Student: My target is archease from a Nitrospirota bacterium, a small protein family best known for assisting the RNA ligase RtcB; this sequence may be only one domain of it. I am starting from a nanobody, with both chains numbered sequentially.
Target sequence: MEILDVSGDIGLRVTATTKEELFVKAACALFSLITDFETIEPLESREIALSADSSEDLMVAWLNELIYNFDVFGFLCKDVTINKLSQRHIKATVKGETFDEEKHKRGFLIKAATYHNLKLVCEPSFSSLEIILDI
Starting nanobody: QVQLQESGGGLVQPGGSLRLSCAASGLISGPYAMSWYRQAPGKERELVATTRKNVISEQYADSVKGRFTISRDNAKNTVSLQMNSLKPEDTAVYYCNLYEWGRGSREEYWGQGTQVTVSS

Predicted structure:
């Protein structure tokens, strides 16, 4: 994971060998900005199922769904199991826990994942993401 | 400024059904979720159901799973809550909520609420 400073926002650069791994690493990168990732324990499970019109839309929807679950439910994601992934669909089981101010430190306040300067590359043995997160 | 207008509340017998509607108007600039919350007398407001763009599996409170269904009507820019097999414990004021996140600001909007009463 690489953090990019973009005029008051945060850019992420993430690379993986597979597209599935890229979605997993992107989620982990997101929560490494939100809190100290190592303090998150995989105690609760949640199911996430999303559809979108393209892989780019799907990645943005994926990260925004995780942000929504944190904003509304306090859910901190630790482990991601990809059950199904196509250009237009993701089904995943995510494990984590509810944010606890006595256990978890506050990192960046992430408002949304955006389409700004979005770059998604998916090749047979190399996948990469650059994305800007609103803070 | 987003405005929310609820309708569909009322008095119903146990086992009956009601359908709540919430119409959203105004400018929404980022990704957003629409939700139903409820508040019974003497209790805290609780999330009942939520929906948003791209979600295949909507989220529900455990107490309403299998009985309540949230849905969107894109033509009318409305979200609805179909409430079946109603119980006295479902008696509450039901509030429509719109939560917007994205570039600019995080914004939360509430309707004025609609009363649902389940009683013999």
């Amino acid at each position: 994971m690489e953090i990019l400073d973009v005029s008051g926002d945060i850019g992420l650069r993430v690379t993986a060998t597979t597209k599935e791994e890229l979605f997993v690493k992107a989620a982990c990168a997101l929560f490494s900005l939100i809190t100290d990732f190592e303090t998150i324990e995989p105690l609760e499970s949640r199911e996430i199922a999303l559809s979108a019109d393209s892989s780019e839309d799907l990645m943005v929807a994926w990260l925004n769904e995780l942000i929504y679950n944190f904003d509304v439910f306090g859910f901190l994601c630790k482990d991601v199991t990809i059950n199904k992934l196509s250009q237009r669909h993701i089904k995943a089981t995510v494990k984590g826990e509810t944010f606890d101010e006595e256990k978890h430190k506050r990192g960046f306040l992430i408002k949304a994942a955006t389409y700004h300067n979005l770059k998604l590359v998916c090749e047979p043995s190399f996948s990469s993401l650059e994305i800007i997160l609103d803070i | 400024q987003v405005q929310l207008q609820e309708s569909g509340g009322g008095l119903v017998q146990p086992g009956g059904s009601l359908r709540l509607s919430c119409a959203a108007s105004g400018l929404i600039s980022g990704p957003y979720a629409m939700s139903w919350y409820r508040q019974a007398p003497g209790k805290e407001r609780e999330l009942v159901a939520t929906t948003r763009k791209n979600v295949i599996s909507e989220q529900y409170a455990d107490s309403v799973k299998g009985r309540f269904t949230i849905s969107r009507d894109n033509a009318k820019n409305t979200v609805s809550l179909q409430m079946n097999s109603l119980k006295p414990e479902d008696t509450a004021v039901y509030y429509c909520n719109l939560y917007e996140w994205g570039r600019g600001s995080r914004e939360e909007y509430w309707g004025q609420g609609t009363q649902v009463t389940v009683s013999s």
What does the binding site look like?

Tutor: It combines a helical face, including the target's Asn64, Glu65, Tyr68, Asp71 and Phe73, with strand residues such as Ala49, Leu50 and Ser51, and a loop around His116. In the starting model, the binder's CDR2 lies along the strand and reaches the helices, while CDR3 covers Tyr68 and Asp71. Structures and outcomes alike are computed; nothing here has been tested at the bench.

Student: The first trial pairs two mutations, p.Asn54Gly/p.Tyr99Arg. Binder Asn54, in CDR2, hydrogen-bonds with target Ser51 and packs against Ala61; Tyr99, in CDR3, contacts Tyr68 and Asp71. Should I expect the pair to boost binding?

Tutor: No, expect a steep predicted decline, so the parent sequence stays as it was. The model finds no dependable placement for the variant. Glycine removes Asn54's side chain and its hydrogen bond, a plausible cause, but two changes came together and neither can be blamed yet.

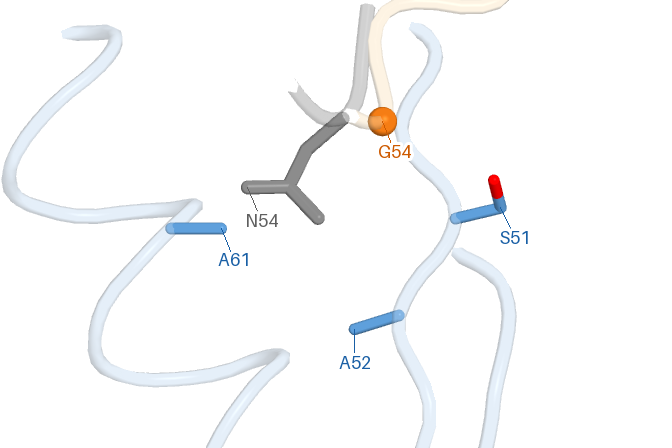
Close-up of p.Asn54Gly, old side chain gray and new residue orange, with target Ser51, Ala52 and Ala61 in blue. In every panel, a dashed line is a polar contact in that particular model; the text follows the consensus of the predictions, so the two can differ.

Student: Next is p.Tyr99Arg alone, replacing the tyrosine that packs on Tyr68 and Asp71 and hydrogen-bonds to Asp71. I need a binder at least as good as the parent sequence. Does this clear the bar?

Tutor: Yes, it is predicted to match it, though the parent is kept. Arg99 forms a salt bridge with Asp71 and packs on Val72, while Trp101 loses its packing on Asn64. Opposite charges probably compensate for the lost tyrosine contacts. Since this mutation is harmless alone, suspicion in the previous trial shifts to Gly54, or to the combination.

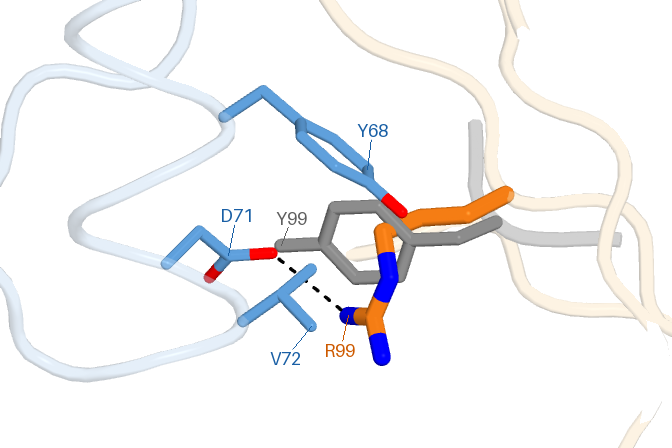
Close-up of p.Tyr99Arg with target Tyr68, Asp71 and Val72.

Student: Now p.Ser57Phe/p.Arg106His. Ser57, in CDR2, only grazes Ala49; Arg106, in CDR3, has a salt bridge with Asp71 and packs on Leu109. Does this variant retain less affinity than the parent sequence?

Tutor: Yes, far less is predicted, and the parent is unchanged. No reliable interface emerges. Phenylalanine is much bulkier than serine and histidine carries charge less dependably than arginine, so either could contribute; this trial cannot separate them.

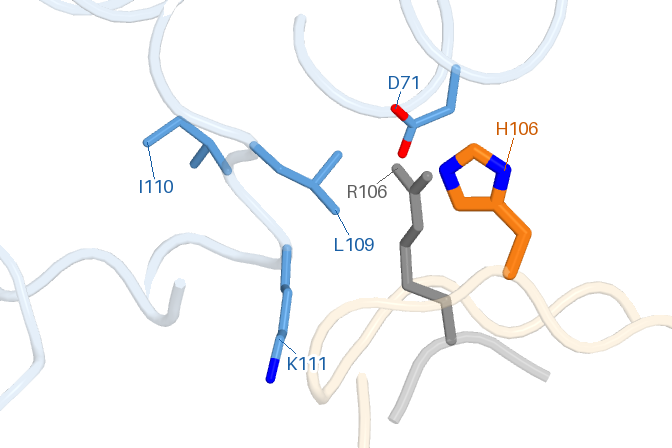
Close-up of p.Arg106His with target Asp71, Leu109, Ile110 and Lys111.

Student: What about p.Val55Asn? Val55 sits in CDR2 and packs on target Leu50. Does the mutation weaken or strengthen the grip?

Tutor: It weakens it greatly, according to the prediction, and the parent stays. The model cannot place the variant with confidence. The likely reason is polarity: asparagine is a poor substitute for a hydrophobic side chain facing leucine.

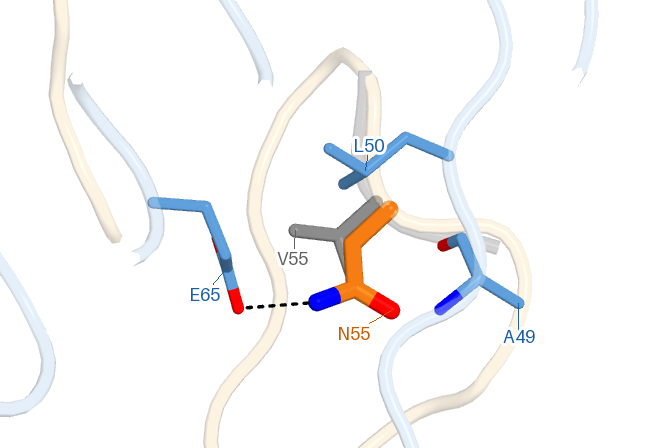
Close-up of p.Val55Asn with target Ala49, Leu50 and Glu65.

Student: For my report I need a short answer on p.Arg106Gln, which removes the arginine bridged to Asp71 and packed on Leu109. What is the expected effect?

Tutor: Expected to have essentially no effect; the parent is retained. Gln106 hydrogen-bonds to Asp71 and packs on Lys111. A polar, uncharged side chain apparently suffices here, so the full salt bridge does not look essential.

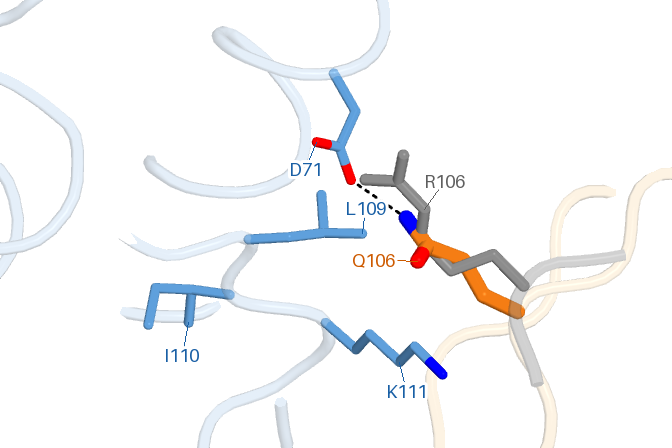
Close-up of p.Arg106Gln with target Asp71, Leu109, Ile110 and Lys111.

Student: A colleague thinks p.Ile56Leu binds more poorly than the parent sequence. Ile56, in CDR2, pairs backbone to backbone with Ala49 and packs on Ala49, Leu50 and Ser51. Is that right?

Tutor: No, predicted binding is comparable, and the parent does not change. Leu56 keeps every one of those contacts, as might be expected when one hydrophobic side chain replaces another of similar size.

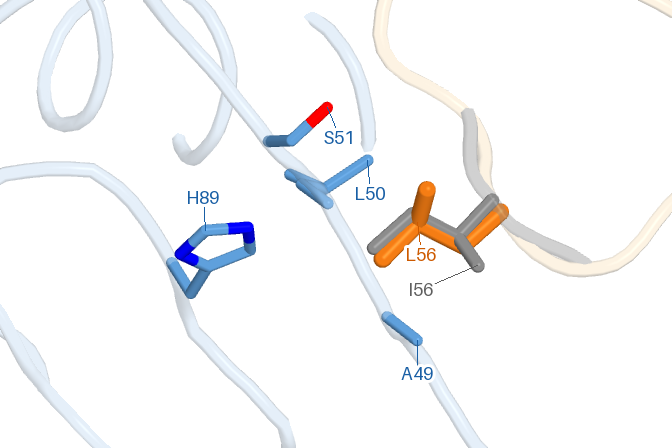
Close-up of p.Ile56Leu with target Ala49, Leu50, Ser51 and His89.

Student: Back to position 54, with p.Asn54Tyr. Asn54 has backbone pairing with Ser51, a side-chain hydrogen bond to that residue's backbone, and packing on Ala61. Should I expect a boost?

Tutor: No, expect no real change in the prediction; the parent remains. Tyr54 keeps the backbone pairing and the Ala61 contact, and adds hydrogen bonds to Asp53 and Asp57. Nearby Ser57 also gains contact with Ala49. The new polar contacts may offset the lost asparagine bond.

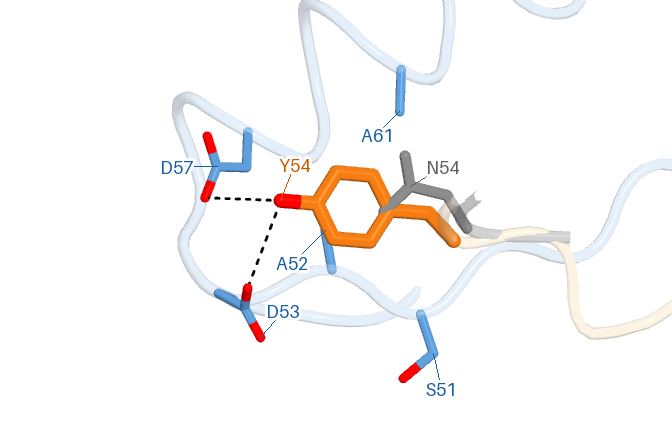
Close-up of p.Asn54Tyr with target Ser51, Ala52, Asp53, Asp57 and Ala61.

Student: Then p.Gly104Tyr/p.Ser105Arg, at neighbouring CDR3 positions that both merely brush Lys111. Does the variant clear the parent's bar?

Tutor: Yes, and it is predicted to surpass it plainly, so both mutations enter the parent sequence. Tyr104 packs on His116, and Arg105 forms salt bridges with Asp9 and Asp134. The binder also shifts: Ser35 now hydrogen-bonds to Tyr68, while Ile56 gives up its backbone pairing with Ala49. Arginine's charge suits two acids, but the pair shares the credit for now.

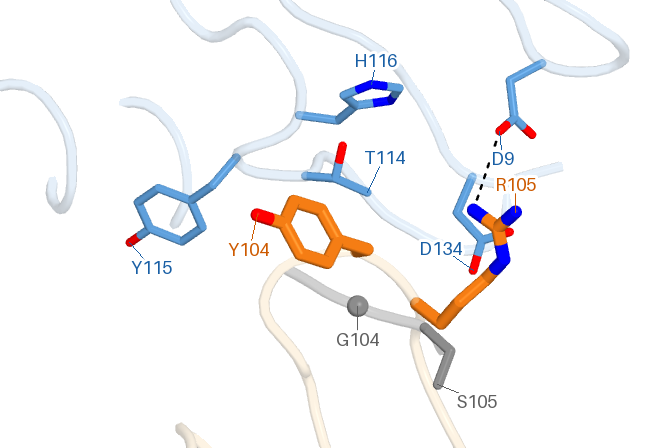
Close-up of p.Gly104Tyr/p.Ser105Arg, the old binder laid onto the new pose, with target Asp9, Thr114, Tyr115, His116 and Asp134.

Student: From that new parent, p.Tyr99Phe/p.Arg105Tyr. Tyr99 now packs on Tyr68 only, and Arg105 holds Asp9 and Asp134. Does the variant retain less affinity?

Tutor: Yes, much less is predicted, and the parent stands. The model no longer settles on an interface. Tyrosine at 105 lacks the positive charge facing the two acids, which may matter, but the Phe99 change cannot be excluded.

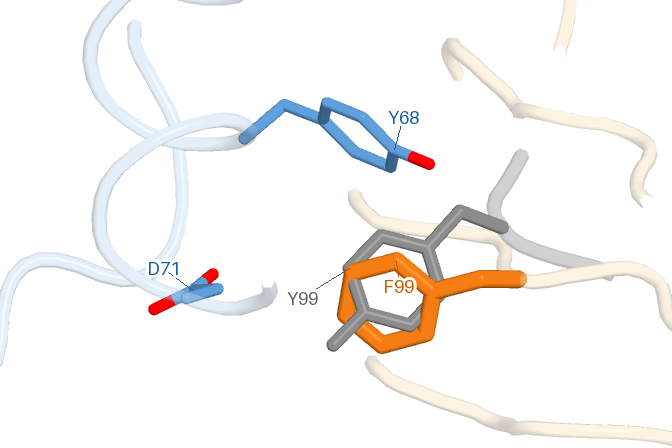
Close-up of p.Tyr99Phe with target Tyr68 and Asp71.

Student: Does p.Arg105Ser, which takes away only that arginine and its two salt bridges, weaken or strengthen the grip?

Tutor: It plainly weakens it in the prediction, so Arg105 stays in the parent. Ser105 has no lasting target contact, and the binder shifts again: Ile56 regains its pairing with Ala49, while Ser35 loses Tyr68. Tyr104 is still present here, so Arg105 seems to supply an important part of the earlier gain, probably through its charge.

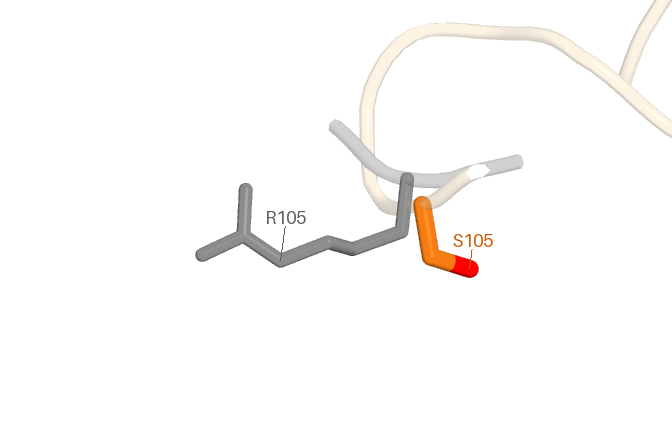
Close-up of p.Arg105Ser, the old binder laid onto the new pose, with no target residue near enough to be drawn.

Student: A short answer again, for p.Arg52Lys/p.Tyr99Leu. Arg52, in CDR2, bridges to Glu65 and packs on Tyr68, which Tyr99 also touches. What is the expected effect?

Tutor: Expected to diminish binding severely; the parent is kept. No trustworthy pose remains. Lysine preserves the positive charge, so charge loss at 52 is not the explanation. Leucine removes an aromatic ring beside Tyr68, but the two effects cannot be untangled.

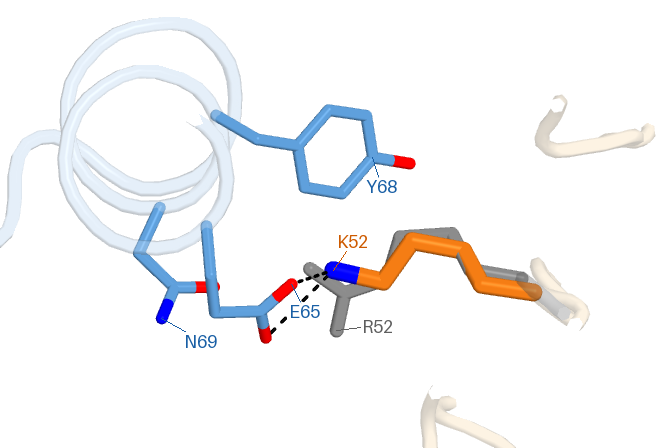
Close-up of p.Arg52Lys with target Glu65, Tyr68 and Asn69.

Student: My colleague expects p.Tyr99Glu/p.Arg105Leu to bind more poorly than the parent sequence. It replaces the Tyr68 contact and the arginine bridged to Asp9 and Asp134. Is that so?

Tutor: Yes, your colleague agrees with the prediction, and the drop is large. The parent is unchanged, and the variant's placement is unresolved. Leucine cannot replace arginine's charge, and glutamate adds a negative charge near Asp71; either may hurt, with no way to apportion the blame.

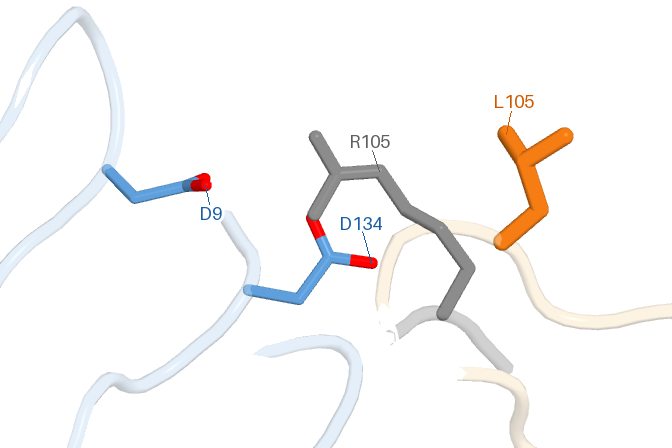
Close-up of p.Arg105Leu with target Asp9 and Asp134.

Student: Now p.Tyr99Asn alone, again at the CDR3 residue packed on Tyr68. Should I expect a boost?

Tutor: Yes, a plain boost is predicted, and Asn99 joins the parent sequence. It still packs on Tyr68, while Arg106 loses its packing on Lys111 and a backbone hydrogen bond to Asp134. Those contacts do not explain the gain. They do suggest that a smaller polar side chain is acceptable here.

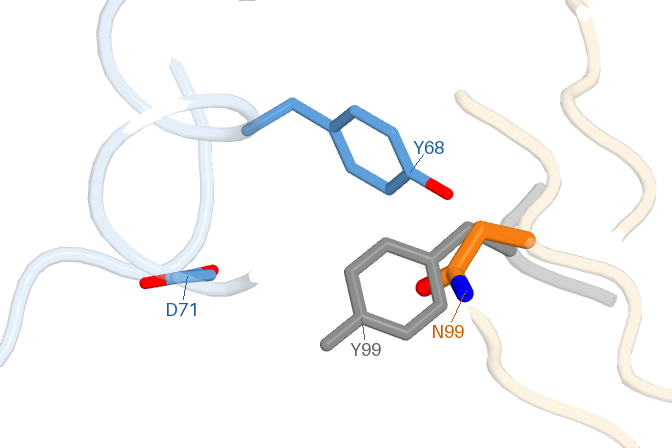
Close-up of p.Tyr99Asn with target Tyr68 and Asp71.

Student: Next, p.Trp101Ile. Trp101 is in CDR3 and packs on Asn64 and Tyr68. Does the variant clear the bar?

Tutor: No, it is predicted to fall far short, so the tryptophan stays. Ile101 scarcely reaches Asn64. CDR2 regains some pairing with Ser51 and Ala49, but Ser35 loses Tyr68 and Gln59 loses Phe73. Isoleucine probably lacks the broad aromatic surface that covered the helix.

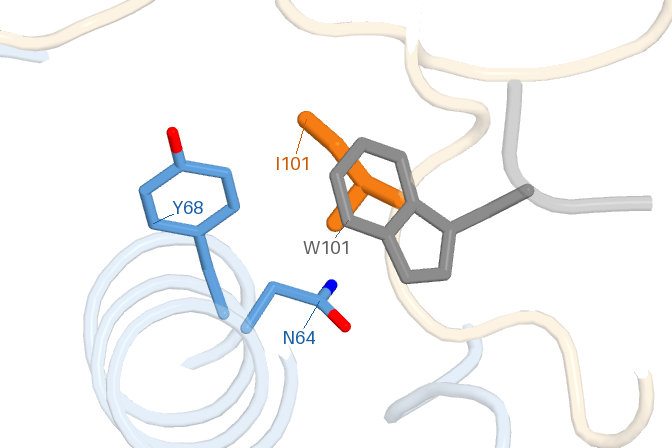
Close-up of p.Trp101Ile, the old binder laid onto the new pose, with target Asn64 and Tyr68.

Student: And p.Tyr32Gln? Tyr32 lies in CDR1 and has no steady contact with the target. Does the variant retain less affinity?

Tutor: Yes, far less is predicted, and the parent keeps Tyr32. Gln32 makes no steady contact either; the only listed loss is Thr50's packing on Phe73. That hardly accounts for such a drop. Perhaps the aromatic ring supports the binder's own loops, but the contacts do not show it.

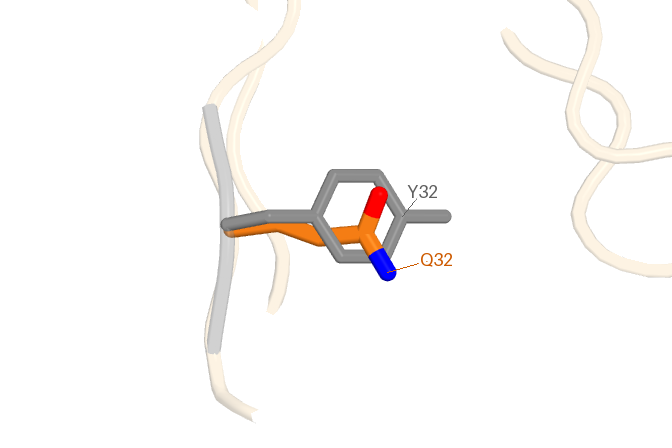
Close-up of p.Tyr32Gln, with no target residue near enough to be drawn.

Student: Then p.Ile56Glu, in CDR2, where Ile56 currently packs on Ala49 without the backbone pairing. Does it weaken or strengthen the grip?

Tutor: It strengthens it plainly, by prediction, and Glu56 is carried forward. Residue 56 still packs on Ala49 and regains backbone pairing with it, while Asn54 regains pairing with Ser51. The added pairing may contribute, but why glutamate favors it is not clear from the contacts.

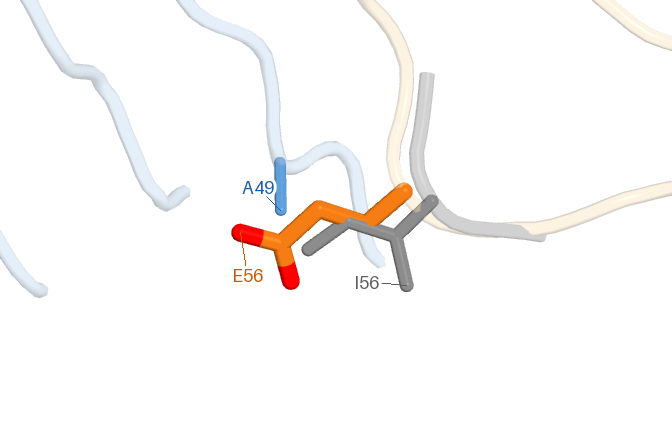
Close-up of p.Ile56Glu with target Ala49.

Student: That was the last trial. Where does the design end up?

Tutor: The latest parent is the overall best, predicted to be far better than the start. It carries p.Ile56Glu/p.Tyr99Asn/p.Gly104Tyr/p.Ser105Arg.
Final nanobody: QVQLQESGGGLVQPGGSLRLSCAASGLISGPYAMSWYRQAPGKERELVATTRKNVESEQYADSVKGRFTISRDNAKNTVSLQMNSLKPEDTAVYYCNLNEWGRYRREEYWGQGTQVTVSS

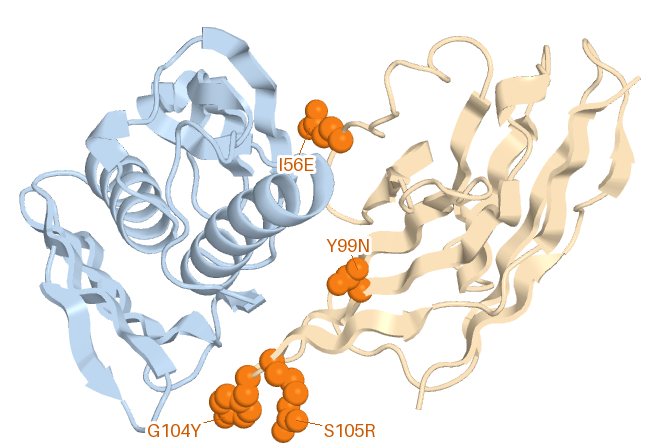
The whole final complex, target pale blue and binder pale orange, with the side chains that differ from the start shown as orange spheres.

Student: What, then, does this target want from a binder?

Tutor: The predictions favor a broad aromatic side chain at 101, over Asn64 and Tyr68; isoleucine is too little. At 105 they favor arginine near Asp9 and Asp134, with serine clearly worse, although that salt bridge is not among the final model's steady contacts. Tyr104 packs on His116, but its own share of the gain was never isolated.

In CDR2, keep 55 hydrophobic: asparagine failed badly there, though only in the starting background. Position 54 accepts asparagine or tyrosine beside Ser51, while glycine looks risky. At 56, leucine is neutral and glutamate better, so the strand edge at Ala49 does not demand a greasy side chain. Arg52 pairs with Glu65 and is worth keeping, though lysine was tried only alongside Leu99.

Position 99 tolerates arginine in the starting background and prefers asparagine in the later one; phenylalanine, leucine and glutamate failed only in company, so their own effects remain open. At 106, arginine or glutamine can engage Asp71, while histidine was tested only with Phe57. Finally, leave Tyr32 alone: a residue that never steadily touches the target can still matter to the prediction.